Q: The target is a DUF3081 domain-containing protein from Shewanella colwelliana: METQIKFTKALLAYSRVTHCGEKTARGYQFNDVEVWADFDGYTCYMQSGGVTLTLLFHGKFLLEYDSRDKLKRFIRQLDKLAH

The starting nanobody, numbered sequentially along its chain, is: EVQLLESGGGLVQAGDSLRLSCAASGRTFLTLVMGWFRQAPGKEREFVAAIMVIFRTTYYADSVKGRFTISRDNAKNTVYLQMNSLKPEDTAIYYCAAGSTSDPELWVNEGVYDYWGQGTQVTVSS

The two are predicted to dock like this:
């Protein structure tokens, strides 16, 4: 399931939220997807529906989720945003 | 459908500085990496510098390290190339380029950049 996430697709989704979304205290929000970066910009985060995707500048990512249904929904949101 | 417009080129003397700008418009969320290439008369176009617009990662050609700095204005979809200690061999048309790759090993390769500006002339006299 985690192998269905491609790093470039996630970055395009992140980029979409920063371009189309509204500013928040820590980043940007578009629909129910929030994105933000850490202080130095080497780590970026995307969060929606109880799923957090951490994007690292070396091209690796980490996922935090508590159900496969939430992860499947999150992946569909990434696909829509990157399209 | 990304448009890139370079500005800031000109005629300067050796040792001078110059700052190039590249403004992106259109579907700018597609521009994950932006970079600069240059083409001197009679030579092939060569990589100069690139920046990943989401992360703060940059890469420079050896010939410009320590003299040129690439940077980005997060609010304006604009990338800059600050060129210091200019030499006559820096004379070239400078092209802005943008692509969707996240792999820094590919940033020197023209083939990963889908969008290109028209170029701006930099001439450094001795």

A: All structures and binding changes here are predictions, not measurements.

Q: Does swapping the binder's Phe29 to Tyr, Met52 to Trp and Arg56 to Ile weaken or strengthen binding?

A: Neither; predicted binding is about steady, so the starting design remains the incumbent. In CDR1, Tyr29 keeps phenylalanine's backbone hydrogen bond to target Ser15 and its packing against that helix's Ser15, Arg16 and His19, adding Cys20. In CDR2, Trp52 reaches target Phe7 as well as Leu11. Arg56 only grazes a target loop, whereas Ile56 rests on its Gly41 and Tyr42, with a backbone hydrogen bond to Gly41. These extra contacts bring no clear gain.

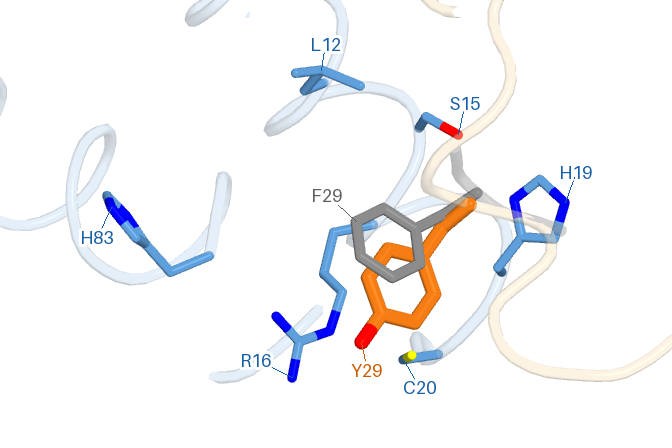
Phe29 to Tyr near target Ser15, Arg16, His19 and Cys20, with the old side chain gray, the new one orange and target residues blue. These views use one predicted model apiece and draw its polar contacts as dashes; some don't hold up in repeat predictions, and the text doesn't count them.

Q: Summarise the binding consequence of Phe29 to Lys with Leu30 to Ile.

A: Greatly reduced binding is predicted, with no reliable placement on the target. Lysine replaces a packed ring with a positive charge near target Arg16, plausibly an unfavourable trade. Leu30, also in CDR1, only brushes target Leu12, though its swap could contribute.

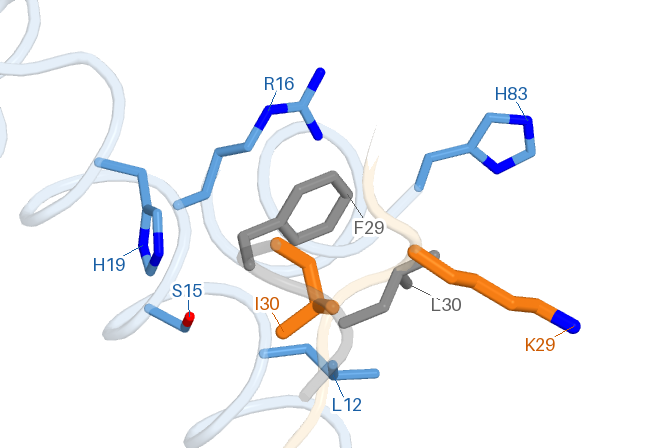
Phe29 to Lys and Leu30 to Ile, laid onto the earlier pose near target Leu12, Ser15, Arg16 and His19.

Q: If we make Phe29 to Tyr, Pro104 to Val and Asn109 to Gly, do we lose affinity?

A: No, predicted affinity is roughly kept, and the incumbent stays. Tyr29 again preserves the ring's contacts and adds target Cys20. Positions 104 and 109, in CDR3, have no lasting contact with the target before or after, which may explain the tolerance.

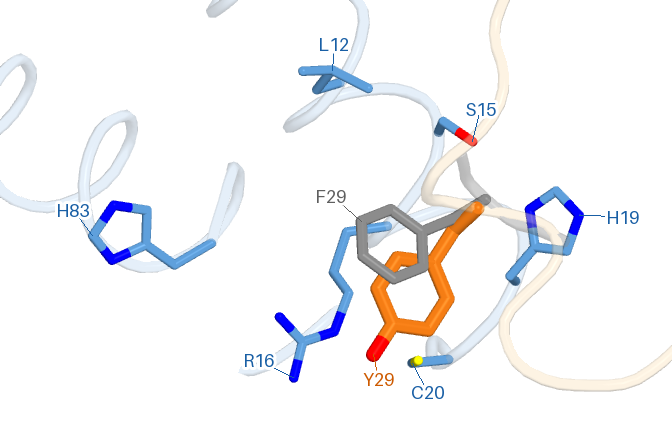
Phe29 to Tyr beside target Ser15, Arg16, His19 and Cys20.

Q: I'm curious whether Thr28 to Ser with Phe29 to Tyr holds the target more firmly than the incumbent does.

A: No, about as firmly in the prediction, so neither swap is kept. Tyr29 behaves as before. CDR1's Thr28 hydrogen-bonds to target His19, while serine, despite retaining a hydroxyl, hardly reaches it. That bond seems dispensable here.

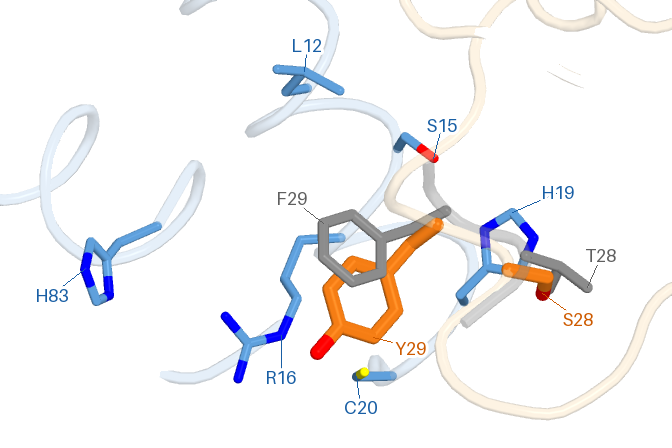
Thr28 to Ser and Phe29 to Tyr near target Ser15, Arg16, His19 and Cys20.

Q: Is complex formation favoured or disfavoured by Ile54 to Val, Phe55 to Leu and Ser102 to Thr?

A: Strongly disfavoured, the prediction says, and no convincing complex emerges. In the incumbent, CDR2's Ile54 lies against target Leu11 and Tyr14, while Phe55 nestles among target Phe7, Leu11, Tyr42, Cys44, Leu55, Leu56 and Phe57. CDR3's Ser102 touches target Phe7 and hydrogen-bonds to Thr8. Shrinking both CDR2 side chains probably leaves this hydrophobic surface underfilled.

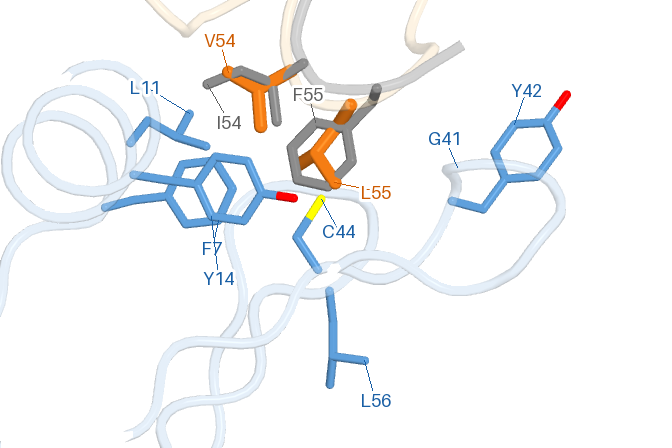
Ile54 to Val and Phe55 to Leu among target Phe7, Leu11, Tyr14, Tyr42 and Cys44.

Q: Would I regret ordering Thr28 to Ser, Met52 to Trp and Ser100 to Tyr, binding-wise?

A: Probably; predicted binding gets much worse, and the binder finds no settled position. The first two swaps appear in earlier variants that hold steady, so suspicion falls on Tyr100. CDR3's small Ser100 only skims target Thr8 and Leu12, and a bulky ring may not fit there, especially alongside Trp52.

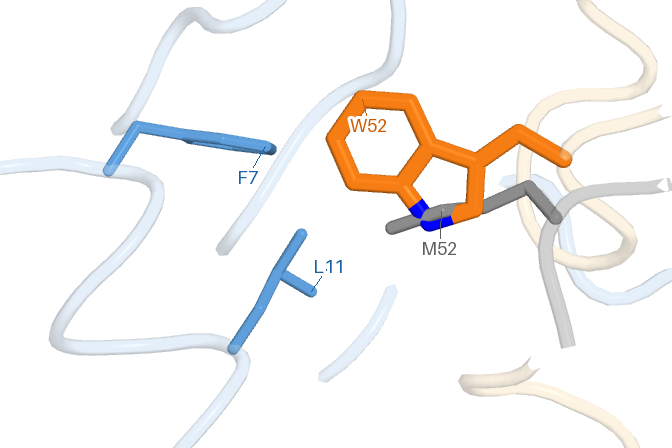
Met52 to Trp beside target Phe7 and Leu11.

Q: Does combining Phe29 to Trp, Leu32 to Val and Arg56 to His weaken or strengthen binding?

A: It weakens predicted binding. Trp29 still covers the target helix and reaches its Cys20, but the backbone hydrogen bond to target Ser15 disappears, as does one from framework Asn77 to target His19. Perhaps the larger ring shifts the loop. In CDR1, Val32 retains leucine's contacts with target Leu11 and Leu12, while His56 loses arginine's faint touch on the target.

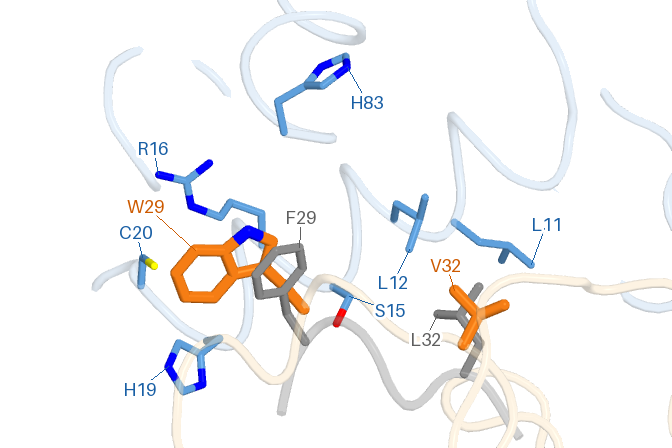
Phe29 to Trp and Leu32 to Val near target Leu11, Leu12, Ser15, Arg16 and His19.

Q: Summarise what Phe29 to Leu, Leu30 to Phe and Ile54 to Gly do to binding.

A: Predicted binding is sharply reduced, leaving no trustworthy arrangement to inspect. Leucine lacks the flat face that Phe29 lays on the target helix, glycine removes the side chain covering target Leu11 and Tyr14, and Phe30 adds bulk at the interface's edge. Any of these could contribute.

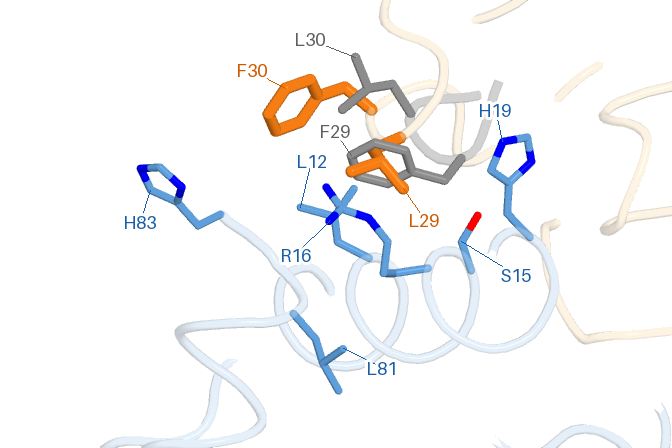
Phe29 to Leu and Leu30 to Phe near target Leu12, Ser15, Arg16 and His19.

Q: If we make Phe29 to Val and Arg56 to Glu, do we lose affinity?

A: Yes, predicted affinity falls steeply, and no dependable binding mode appears. Valine is probably too short to span target Ser15, Arg16 and His19 as the ring does. Glu56 also puts a negative charge where arginine grazes target Asp40, so repulsion is another candidate.

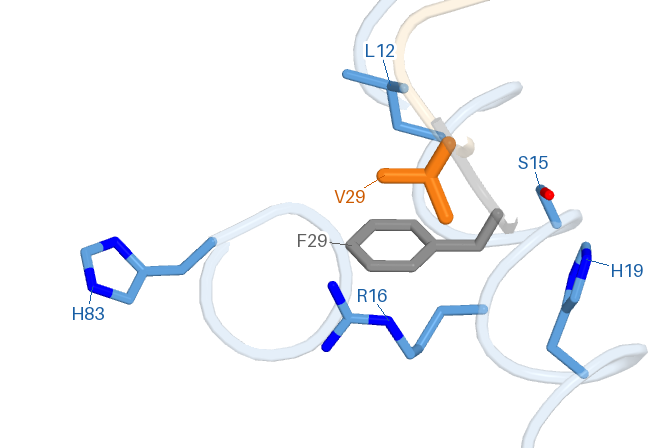
Phe29 to Val beside target Ser15, Arg16 and His19.

Q: Does Phe29 to Tyr with Arg56 to Pro leave the target more firmly bound than the incumbent does?

A: Yes, more firmly in the prediction, and this becomes the incumbent. Tyr29 adds target Cys20 as usual, and Pro56 settles against target Gly41 and Tyr42, although Asn77 loses its bond to target His19. Since earlier Tyr29 variants only hold steady, proline is the likelier contributor, though it is not tried alone. Ile56 touches the same residues without a gain, so proline's rigidity may matter, steadying the loop beside Phe55.

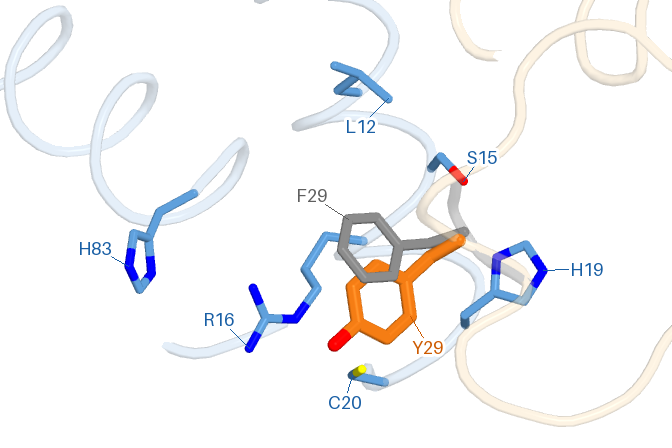
Phe29 to Tyr against target Ser15, Arg16, His19 and Cys20.

Q: Is complex formation favoured or disfavoured by Thr28 to Ile, Tyr29 to Glu and Ser102 to Gly?

A: Disfavoured, according to the prediction. Glu29 forms a salt bridge with target Arg16 and keeps the backbone bond to Ser15, but loses Cys20. Ile28 merely leans on target His19 where threonine hydrogen-bonds, and Gly102 gives up serine's contacts with target Phe7 and Thr8. Binder Arg27 also comes near the like-charged target Arg16. The salt bridge apparently cannot offset all this.

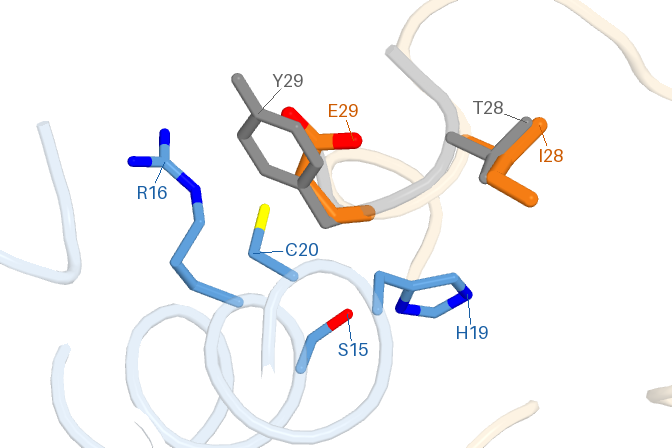
Thr28 to Ile and Tyr29 to Glu near target Ser15, Arg16, His19 and Cys20.

Q: Is Thr31 to Val, Ser102 to Thr and Asp114 to Ala a variant I'd regret ordering?

A: No, it improves predicted binding and becomes the incumbent. Thr102 keeps serine's contact with target Phe7 and hydrogen bond to Thr8, and its extra methyl plausibly accounts for new packing on target Leu11. CDR1's position 31 loses a faint touch on target Ser15, and CDR3's position 114 makes no steady contact either way. Asn77 regains target His19, while Tyr29 leaves target Cys20. Thr102 offers the clearest explanation, without being isolated; its earlier poor showing may reflect the accompanying CDR2 swaps.

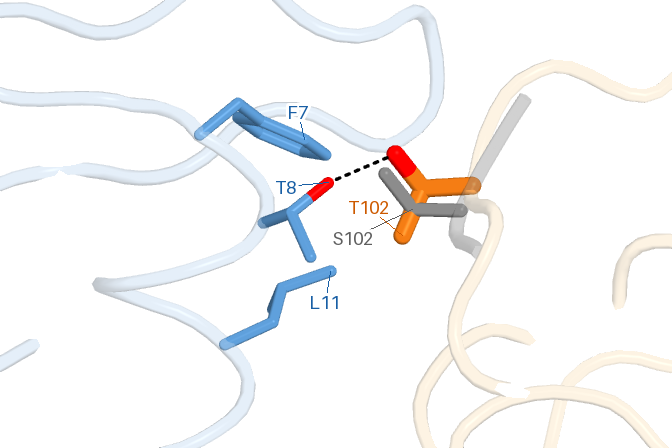
Ser102 to Thr beside target Phe7, Thr8 and Leu11.

Q: Do Leu32 to Lys, Phe55 to Leu and Ser100 to Lys weaken or strengthen binding?

A: They weaken predicted binding severely, with no credible docking. Lys32 puts a charge where leucine meets target Leu11 and Leu12, and Lys100 adds another near target Leu12. Burying charges is costly, and losing the Phe55 ring probably compounds the problem.

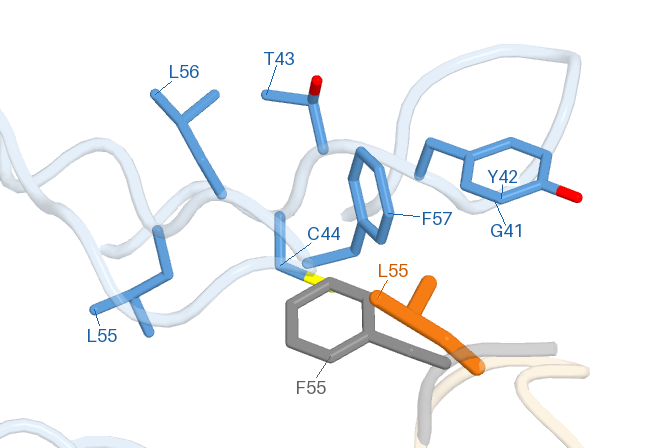
Phe55 to Leu, laid onto the earlier pose near target Tyr42, Cys44, Leu55, Leu56 and Phe57.

Q: Summarise the binding consequence of Leu32 to Met, Phe55 to Lys and Thr57 to Ser.

A: Much reduced binding is expected, and the binder's position is uncertain. Met32 stays hydrophobic, and CDR2's Thr57 only brushes target Phe57 in the incumbent. Lys55 is the main suspect, bringing a charge to the largely nonpolar pocket that phenylalanine fills.

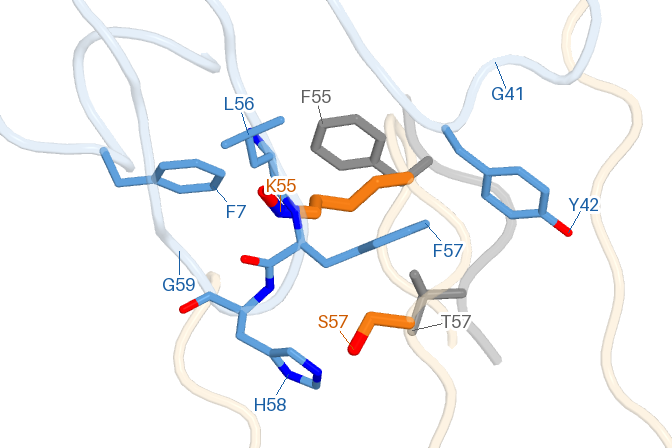
Phe55 to Lys and Thr57 to Ser near target Phe7, Tyr42, Leu56 and Phe57.

Q: If we make Tyr29 to Val, Ile54 to Trp and Phe55 to Lys, do we lose affinity?

A: Yes, predicted affinity drops a long way, and no clear complex forms. Both rings that grip the target are gone, while tryptophan may crowd the spot where Ile54 meets target Leu11 and Tyr14. Their separate effects cannot be untangled.

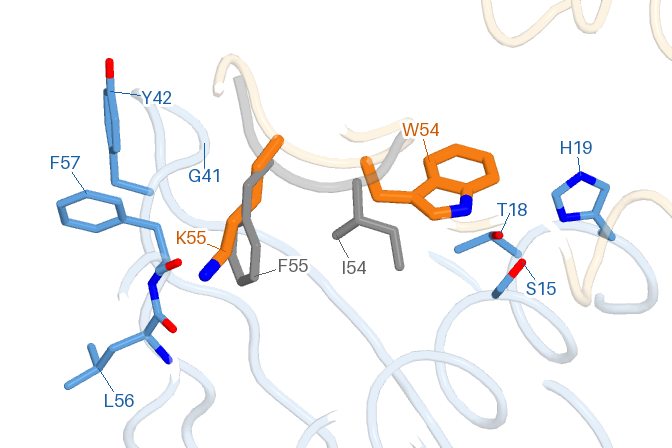
Ile54 to Trp and Phe55 to Lys, laid onto the earlier pose near target Ser15, Tyr42, Leu56 and Phe57.

Q: I'm curious whether Tyr29 to His with Leu30 to Val binds more firmly than the incumbent.

A: No, the prediction has it about as firm, and the incumbent stays. His29 keeps the backbone bond to target Ser15 and packs against Arg16 and His19, trading packing on Ser15 for a hydrogen bond to Arg16. A smaller, polar ring thus seems adequate. Val30, like leucine, scarcely meets target Leu12.

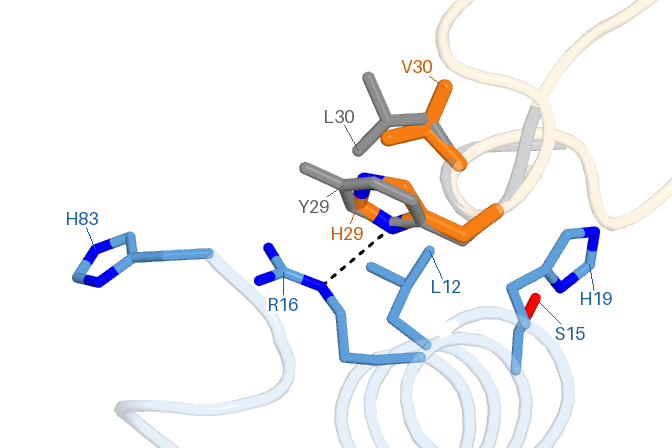
Tyr29 to His and Leu30 to Val near target Leu12, Ser15, Arg16 and His19.

Q: Is complex formation favoured or disfavoured by Phe55 to Leu with Gly111 to Ser?

A: Heavily disfavoured in the prediction. Leu55 retains target Phe7 and Cys44 but loses Leu11, Tyr42, Thr43, Leu55, Leu56 and Phe57 on the target. New contacts from Ile54 to target Ser15 and Pro56 to target Phe57 do not compensate. CDR3's position 111 has no steady contact before or after, so the missing ring is the likely cause.

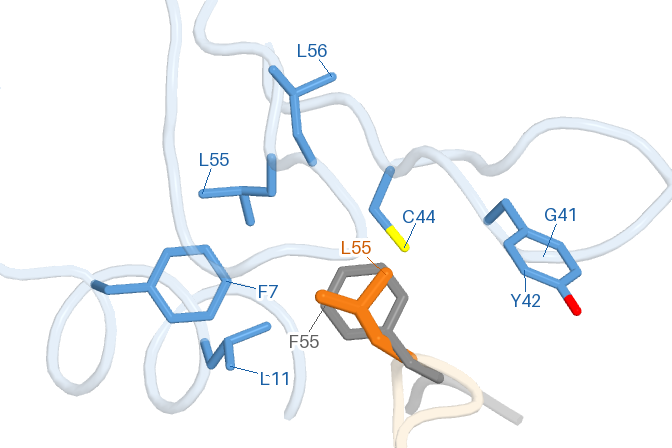
Phe55 to Leu among target Phe7, Leu11, Tyr42, Cys44, Leu55 and Leu56.

Q: Which design is best overall?

A: The one carrying Phe29 to Tyr, Thr31 to Val, Arg56 to Pro, Ser102 to Thr and Asp114 to Ala. It is predicted to bind far better than the start, with moderate confidence in its interface.

Its sequence is: EVQLLESGGGLVQAGDSLRLSCAASGRTYLVLVMGWFRQAPGKEREFVAAIMVIFPTTYYADSVKGRFTISRDNAKNTVYLQMNSLKPEDTAIYYCAAGSTTDPELWVNEGVYAYWGQGTQVTVSS

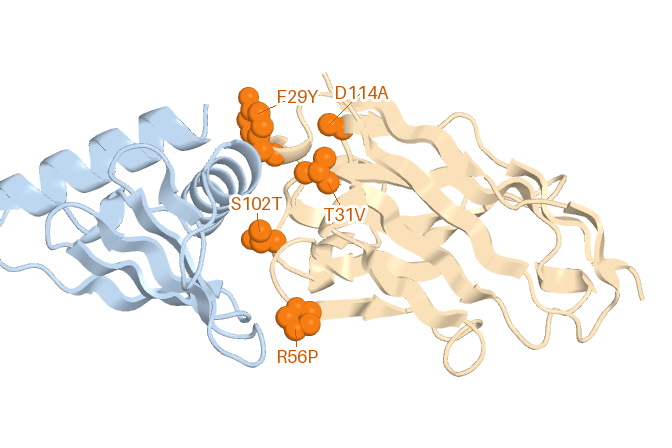
The whole final complex, with the target pale blue, the binder pale orange and side chains that differ from the start as orange spheres.

Q: What does this target want from a binder?

A: The predictions favour Phe55 filling the pocket around target Phe7, Leu11 and Tyr42, flanked by hydrophobic Ile54 and compact, rigid Pro56. At binder position 29 they favour a single ring, whether tyrosine, phenylalanine or histidine, against target Ser15, Arg16 and His19, with the backbone bond to Ser15 intact. Leu32 covers target Leu11 and Leu12, while Thr102 combines packing on target Phe7 and Leu11 with a hydrogen bond to Thr8. Thr28 and Asn77 bond to target His19, though each bond can be lost without a predicted net penalty.

The predictions argue most consistently against leucine or lysine at 55 and against losing the ring at 29. More tentatively, since the swaps come in groups, they discourage tryptophan at 29, resizing Ile54, charge at 32, large residues at 100 and glycine at 102.